# Side-chain changes in a minibinder for a PepSY domain-containing protein

Target, a PepSY domain-containing protein from Chromatiaceae: MADINAPTEVLSIKAPMGEVLEVANAHFKLQGFEVTGYDIILMTSEDTWIVYYQPFDHPRGQRGSADKKSYTVEVDKITNKVISAYYAR

Starting binder, 64 residues: SKRRLLRELREELEEIVRFMRKTLGDIDGYRIDIEPLSENMAFGEVRFPKGSKEVRVKVVHRLQ

Here is the predicted structure of the unmutated complex.
């Protein structure tokens, strides 16, 4: 349980941002999304890594369902697996 | 220190580039921008152009 209840210094120990990104992107792709046109914002919380996908270049407002929406993927710091994912509230 | 903060952030961003090549495939280039926010915190961004679109990966890095 090396990292989970430690005094959570995101030191250089294994800044796993590449690995976290890979896991989150795989999940994002499985949902049918394409990463182009998104800001991908990497954040941390006490128990999870947070990968937030925010569309940035979509001025052609489309009615209805086809527009990109913000999406959040949370990756568990212990298992390195996606444990939560949801659209922006 | 500020030097350590920026070095660590740059290394983190370079790793992100490596992993994003796996997702995006062939990339013609990328641009890294770093902005110190405080003594122990900095913002980093990598932009990956892809035709008329792009992907931007953003991170805030904090020294302890």
């Amino acid at each position: 349980m090396a990292d989970i209840n430690a005094p959570t210094e995101v030191l250089s120990i294994k800044a796993p941002m590449g690995e976290v990104l890979e896991v989150a992107n795989a999940h994002f792709k499985l949902q049918g999304f394409e990463v182009t046109g998104y800001d991908i914002i990497l954040m941390t919380s006490e128990d999870t890594w947070i990968v937030y996908y925010q569309p940035f270049d979509h001025p052609r407002g489309q009615r209805g369902s086809a527009d990109k929406k913000s999406y959040t993927v949370e990756v568990d710091k212990i298992t390195n697996k996606v444990i939560s994912a949801y659209y922006a509230r | 220190s500020k030097r350590r903060l920026l070095r660590e952030l740059r290394e983190e961003l370079e790793e992100i580039v490596r992993f994003m090549r796996k997702t995006l495939g062939d990339i013609d280039g990328y641009r890294i921008d770093i902005e110190p926010l405080s003594e122990n915190m900095a913002f980093g961004e990598v932009r990956f152009p892809k035709g008329s679109k792009e992907v931007r990966v953003k991170v805030v890095h904090r020294l302890q």

The site has two parts. The binder's first helix lies against a target helix bearing Met17, Leu21 and Asn25, while its third strand pairs with the target's backbone from Gly37 to Leu42. Every structure and binding effect here is computed, and none is measured.

Each design makes changes to the incumbent, the best binder so far, and these carry forward only if it becomes the new incumbent. Residues belong to the binder unless assigned to the target.

## The paired strand and neighbouring helix

Judge the design with p.Lys50Asn and p.Lys58Ile: does binding drop?

Prediction: Yes, sharply, and no reliable complex emerges. Lys50 rests on target Thr36, and Lys58 forms a salt bridge with target Asp39. Isoleucine cannot supply that charge, which may contribute.

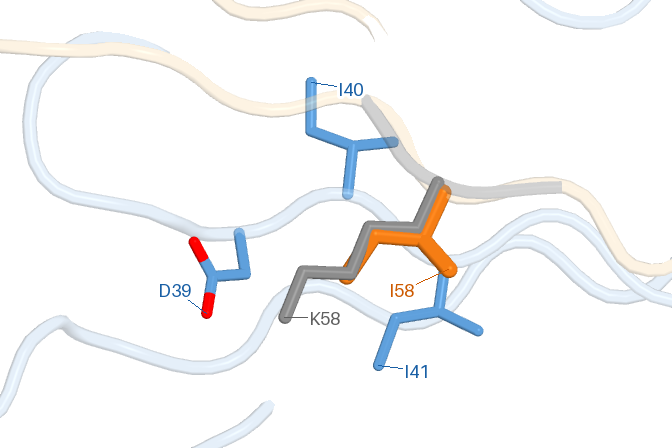
Change p.Lys58Ile beside target Asp39, Ile40 and Ile41, with the old side chain gray, the new orange and target residues blue. Throughout, dashed lines are the polar contacts of just the one model drawn; the text follows the consensus of the predictions, so the two can differ.

After p.Ile16Phe and p.Lys22Asn, does the binder attach better?

Prediction: No, far less well, and its placement is uncertain. Ile16 fits against target Met17 and Leu42, where a ring may be too bulky. Replacing Lys22 also removes a positive charge near target Glu22.

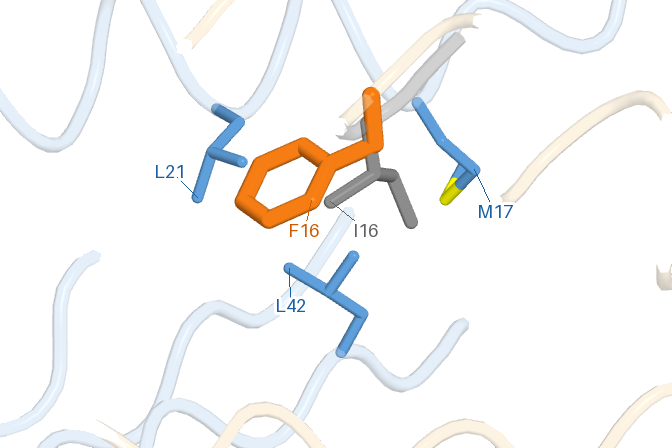
Change p.Ile16Phe, overlaid on the earlier pose, with target Met17, Leu21 and Leu42.

Is binding increased, decreased or unchanged by p.Phe19Leu with p.Met20Phe?

Prediction: Decreased. Phe19 covers target Gly18, Glu19 and Glu22, while Met20 meets target Leu21. Both replacements remain hydrophobic, suggesting a problem of shape, though their contacts cannot be assigned.

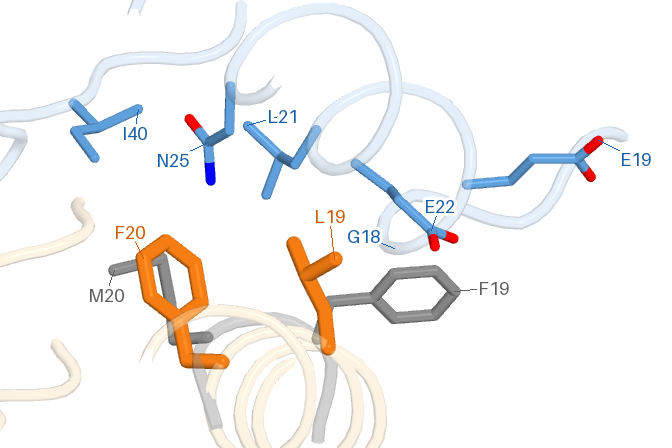
Changes p.Phe19Leu and p.Met20Phe near target Gly18, Leu21 and Glu22.

Consider p.Glu54Val with p.Val55Trp: does binding fall?

Prediction: Yes, steeply, leaving no dependable binding mode. Glu54 lies against target Phe56, and Val55 against target Val35, Thr36 and Ile40. Tryptophan may overfill that space and disturb the strand pairing.

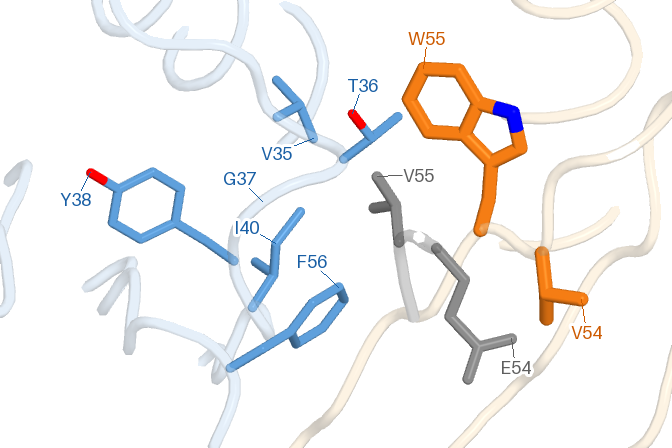
Changes p.Val55Trp and p.Glu54Val near target Val35, Ile40 and Phe56.

Do p.Glu54Ser and p.Arg56Val help the binder attach?

Prediction: No, it attaches much less well, with no settled position. Both original side chains touch target Phe56, and Arg56 pairs with target Asp39. Short, neutral replacements probably sacrifice both packing and charge attraction.

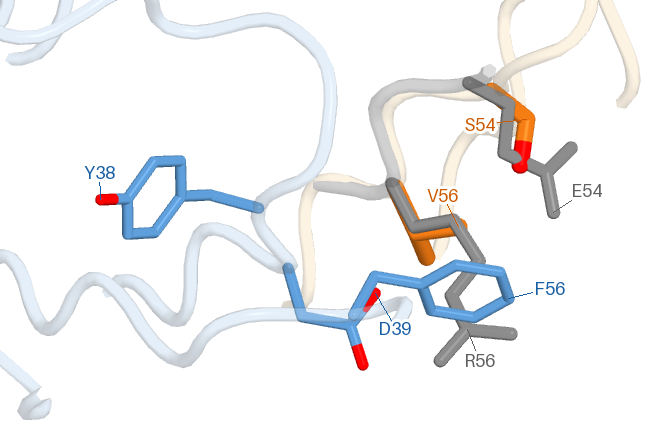
Changes p.Arg56Val and p.Glu54Ser with target Tyr38, Asp39 and Phe56.

## Along the strands and their flanks

How would you classify the effect of p.Lys2Leu with p.Val59Leu on binding?

Prediction: Greatly increased, making this design the incumbent. Position 2 has no lasting target contact before or after. Leu59 only grazes target Leu42, which Val59 packs against, and Glu12 loses its packing on target Met17. These contacts do not explain the gain, and neither change can be credited alone.

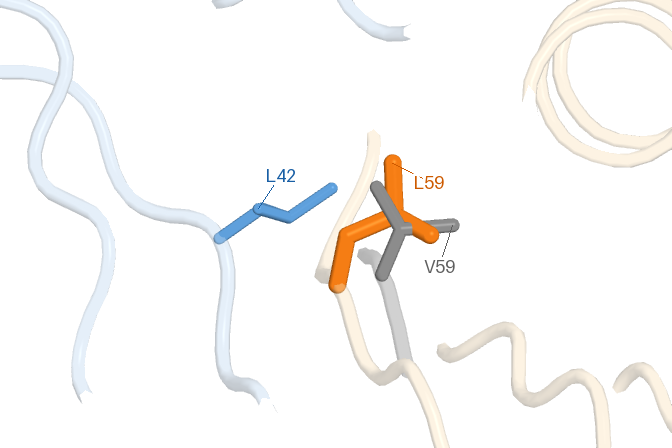
Change p.Val59Leu beside target Leu42.

Judge p.Val55Trp with p.His61Phe: does binding drop?

Prediction: Yes, heavily, and the binder cannot be placed reliably. Val55 sits against target Val35 and Ile40, whereas His61 merely brushes target Val10. Both designs containing Trp55 fare badly, suggesting crowding, although neither isolates it.

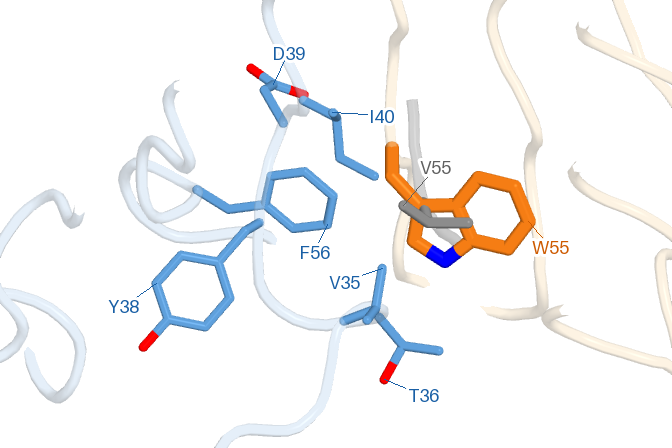
Change p.Val55Trp near target Val35, Tyr38 and Ile40.

Could you say whether p.Val55Leu and p.Val57Ser improve attachment?

Prediction: No, it is far weaker, with no trustworthy arrangement. The two valines together cover target Val35, Ile40 and Leu42. Leucine may crowd this hydrophobic patch, while serine may bury an unsatisfied hydroxyl in it.

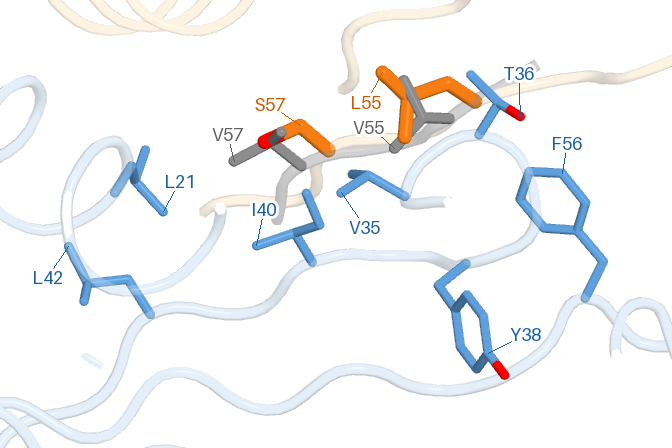
Changes p.Val55Leu and p.Val57Ser near target Leu21, Val35, Ile40 and Leu42.

Do p.Lys50Phe and p.Gln64Glu increase binding, decrease it or leave it unchanged?

Prediction: They decrease it. Phe50 contacts target Thr36 as lysine does, and position 64 makes no persistent contact in either design. The contacts leave this loss unexplained.

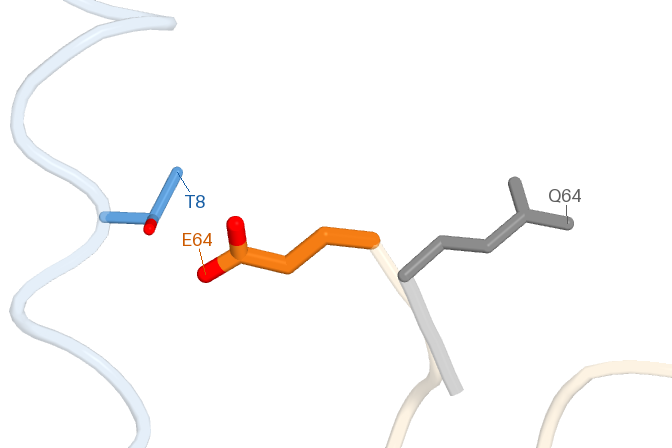
Change p.Gln64Glu with target Thr8.

## The helix face and adjoining strand

Assess p.Thr23Leu with p.Val57Phe: does binding weaken?

Prediction: Yes, greatly, and the complex is poorly defined. Thr23 hydrogen-bonds to target Asn25, which a leucine side chain cannot do. Phenylalanine may also be too large for Val57's place against target Ile40 and Leu42.

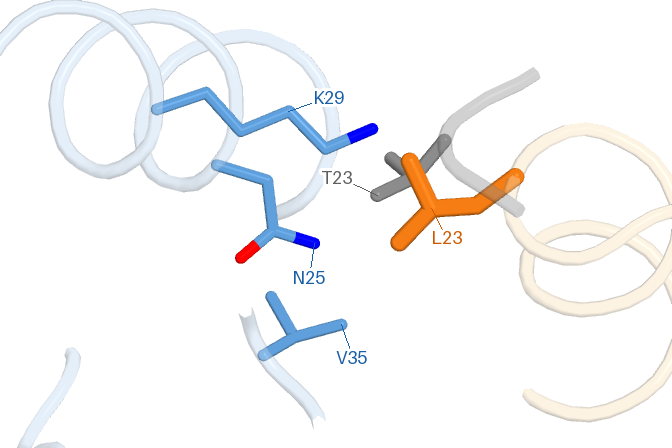
Change p.Thr23Leu with target Asn25, Lys29 and Val35.

After p.Glu12Ile, does the binder attach better than before?

Prediction: Yes, it attaches better and becomes the incumbent. Glu12 only skims target Val10, Ala15 and Met17, whereas Ile12 packs against that methionine. A branched hydrocarbon likely suits this nonpolar neighbour better than a carboxylate does.

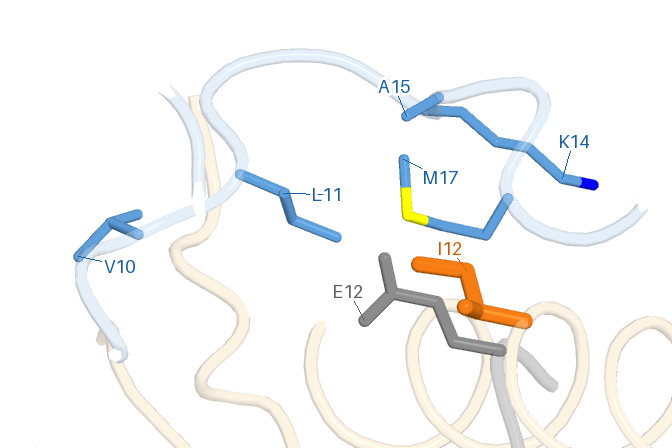
Change p.Glu12Ile near target Val10, Ala15 and Met17.

Classify p.Phe19Tyr with p.Glu54Ile: is binding increased, decreased or unchanged?

Prediction: Greatly decreased, with the new contacts unresolved. Tyrosine adds a hydroxyl to a ring lying against target Gly18, Glu19 and Glu22. Isoleucine adds branching where Glu54 touches target Phe56 and bonds through its backbone to target Gly37. Either could spoil the fit.

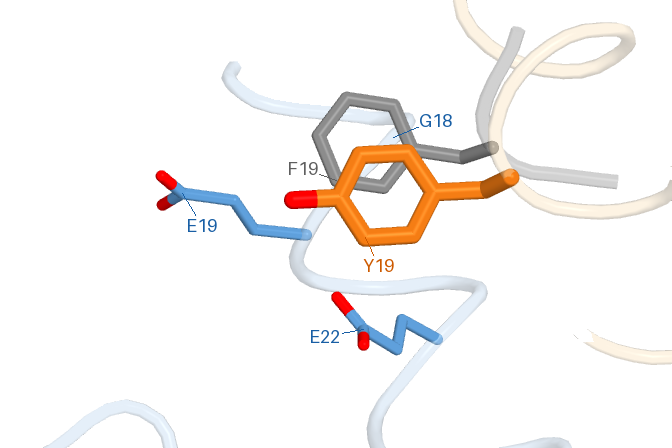
Change p.Phe19Tyr, overlaid on the earlier pose, with target Gly18, Glu19 and Glu22.

Judge p.Met20Phe alone: does binding drop?

Prediction: Yes, it drops. Met20 nestles against target Leu21, but Phe20 scarcely reaches target Leu21, Asn25 and Ile40. Phe19 shifts from target Gly18 and Glu19 to Leu21, Val55 gains target Thr36, and Lys22 loses a salt bridge to target Glu22. The rigid ring seems to unsettle the helix's fit.

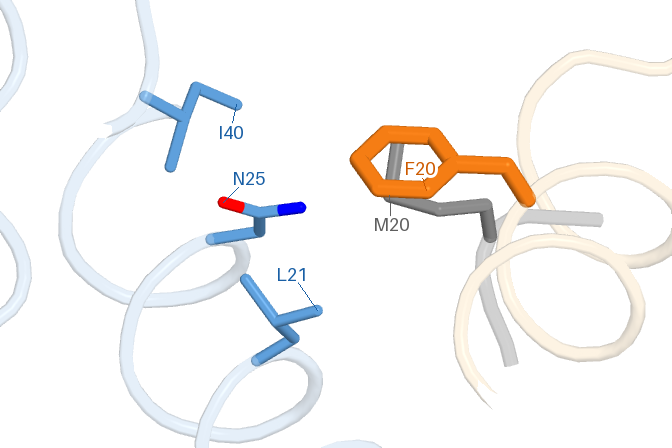
Change p.Met20Phe with target Leu21, Asn25 and Ile40.

Does p.Ile12Leu make the binder attach better?

Prediction: No, less well. Packing against target Met17 fades to a glancing touch. Since these residues are isomers, the position of the branch appears to matter beyond hydrophobicity.

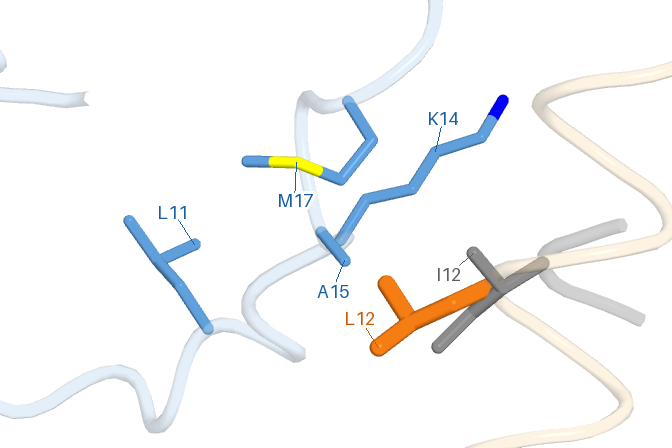
Change p.Ile12Leu near target Leu11, Ala15 and Met17.

Is binding increased, decreased or unchanged after p.Thr23Leu and p.Arg62Leu?

Prediction: Greatly decreased. Leu23 lies against target Asn25, Lys29 and Val35, but Thr23's hydrogen bonds to the first two are gone, as is Lys22's salt bridge to target Glu22. Leu62 retains little of Arg62's contact with target Val10. Lost polar bonds plausibly contribute in both Leu23 designs, though neither tests that change alone.

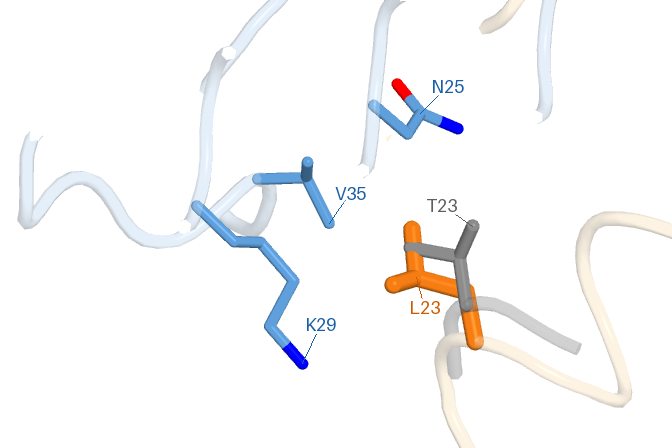
Change p.Thr23Leu beside target Asn25, Lys29 and Val35.

Consider p.Phe19Ala with p.Val55Ala: does binding drop?

Prediction: No, it climbs, and this design becomes the incumbent. Ala19 keeps target Gly18 and trades target Glu19 and Glu22 for Leu21. Ala55 keeps target Val35 but releases target Ile40, which Met20 now reaches. Leu24 gains target Val35, while Lys58 loses target Ile41. Together, the smaller side chains may let the helix settle closer.

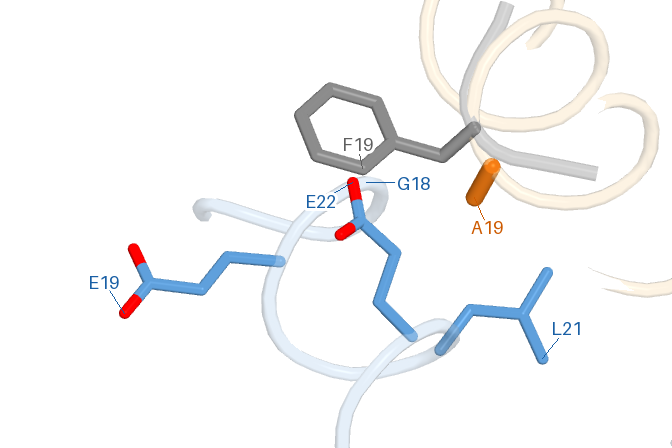
Change p.Phe19Ala with target Gly18, Glu19, Leu21 and Glu22.

## The whole interface

The best design carries p.Lys2Leu, p.Glu12Ile, p.Phe19Ala, p.Val55Ala and p.Val59Leu. Its interface is confidently modelled, and its predicted binding is far better than the starting binder's.

Best design: SLRRLLRELREILEEIVRAMRKTLGDIDGYRIDIEPLSENMAFGEVRFPKGSKEARVKLVHRLQ

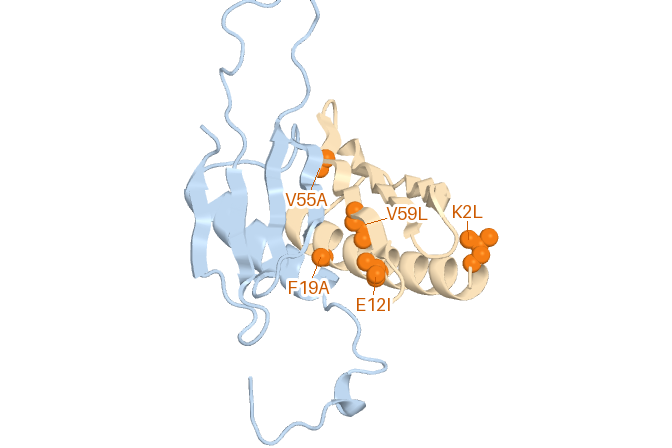
The final complex, with the target pale blue, the binder pale orange and side chains that differ from the start as orange spheres.

On the helix, the predictions favor Ile12 against target Met17, with Ile16, Ala19 and flexible Met20 around target Leu21. Polar partners border this patch: Thr23 hydrogen-bonds to target Asn25, and Lys22 pairs with target Glu22.

On the strand, they favor backbone pairing through positions 54, 56 and 58, positive Arg56 and Lys58 beside target Asp39, and compact, hydrophobic Val57 against target Leu21, Ile40 and Leu42. Ala19 and Ala55 are supported only as a pair, as are Leu2 and Leu59.

The predictions disfavor leucine at 12 and phenylalanine at 20. Less directly, paired changes argue against extra bulk at 16, 55 or 57, serine at 57, replacing Glu54, and removing Thr23's hydroxyl or the positive charges facing target Asp39.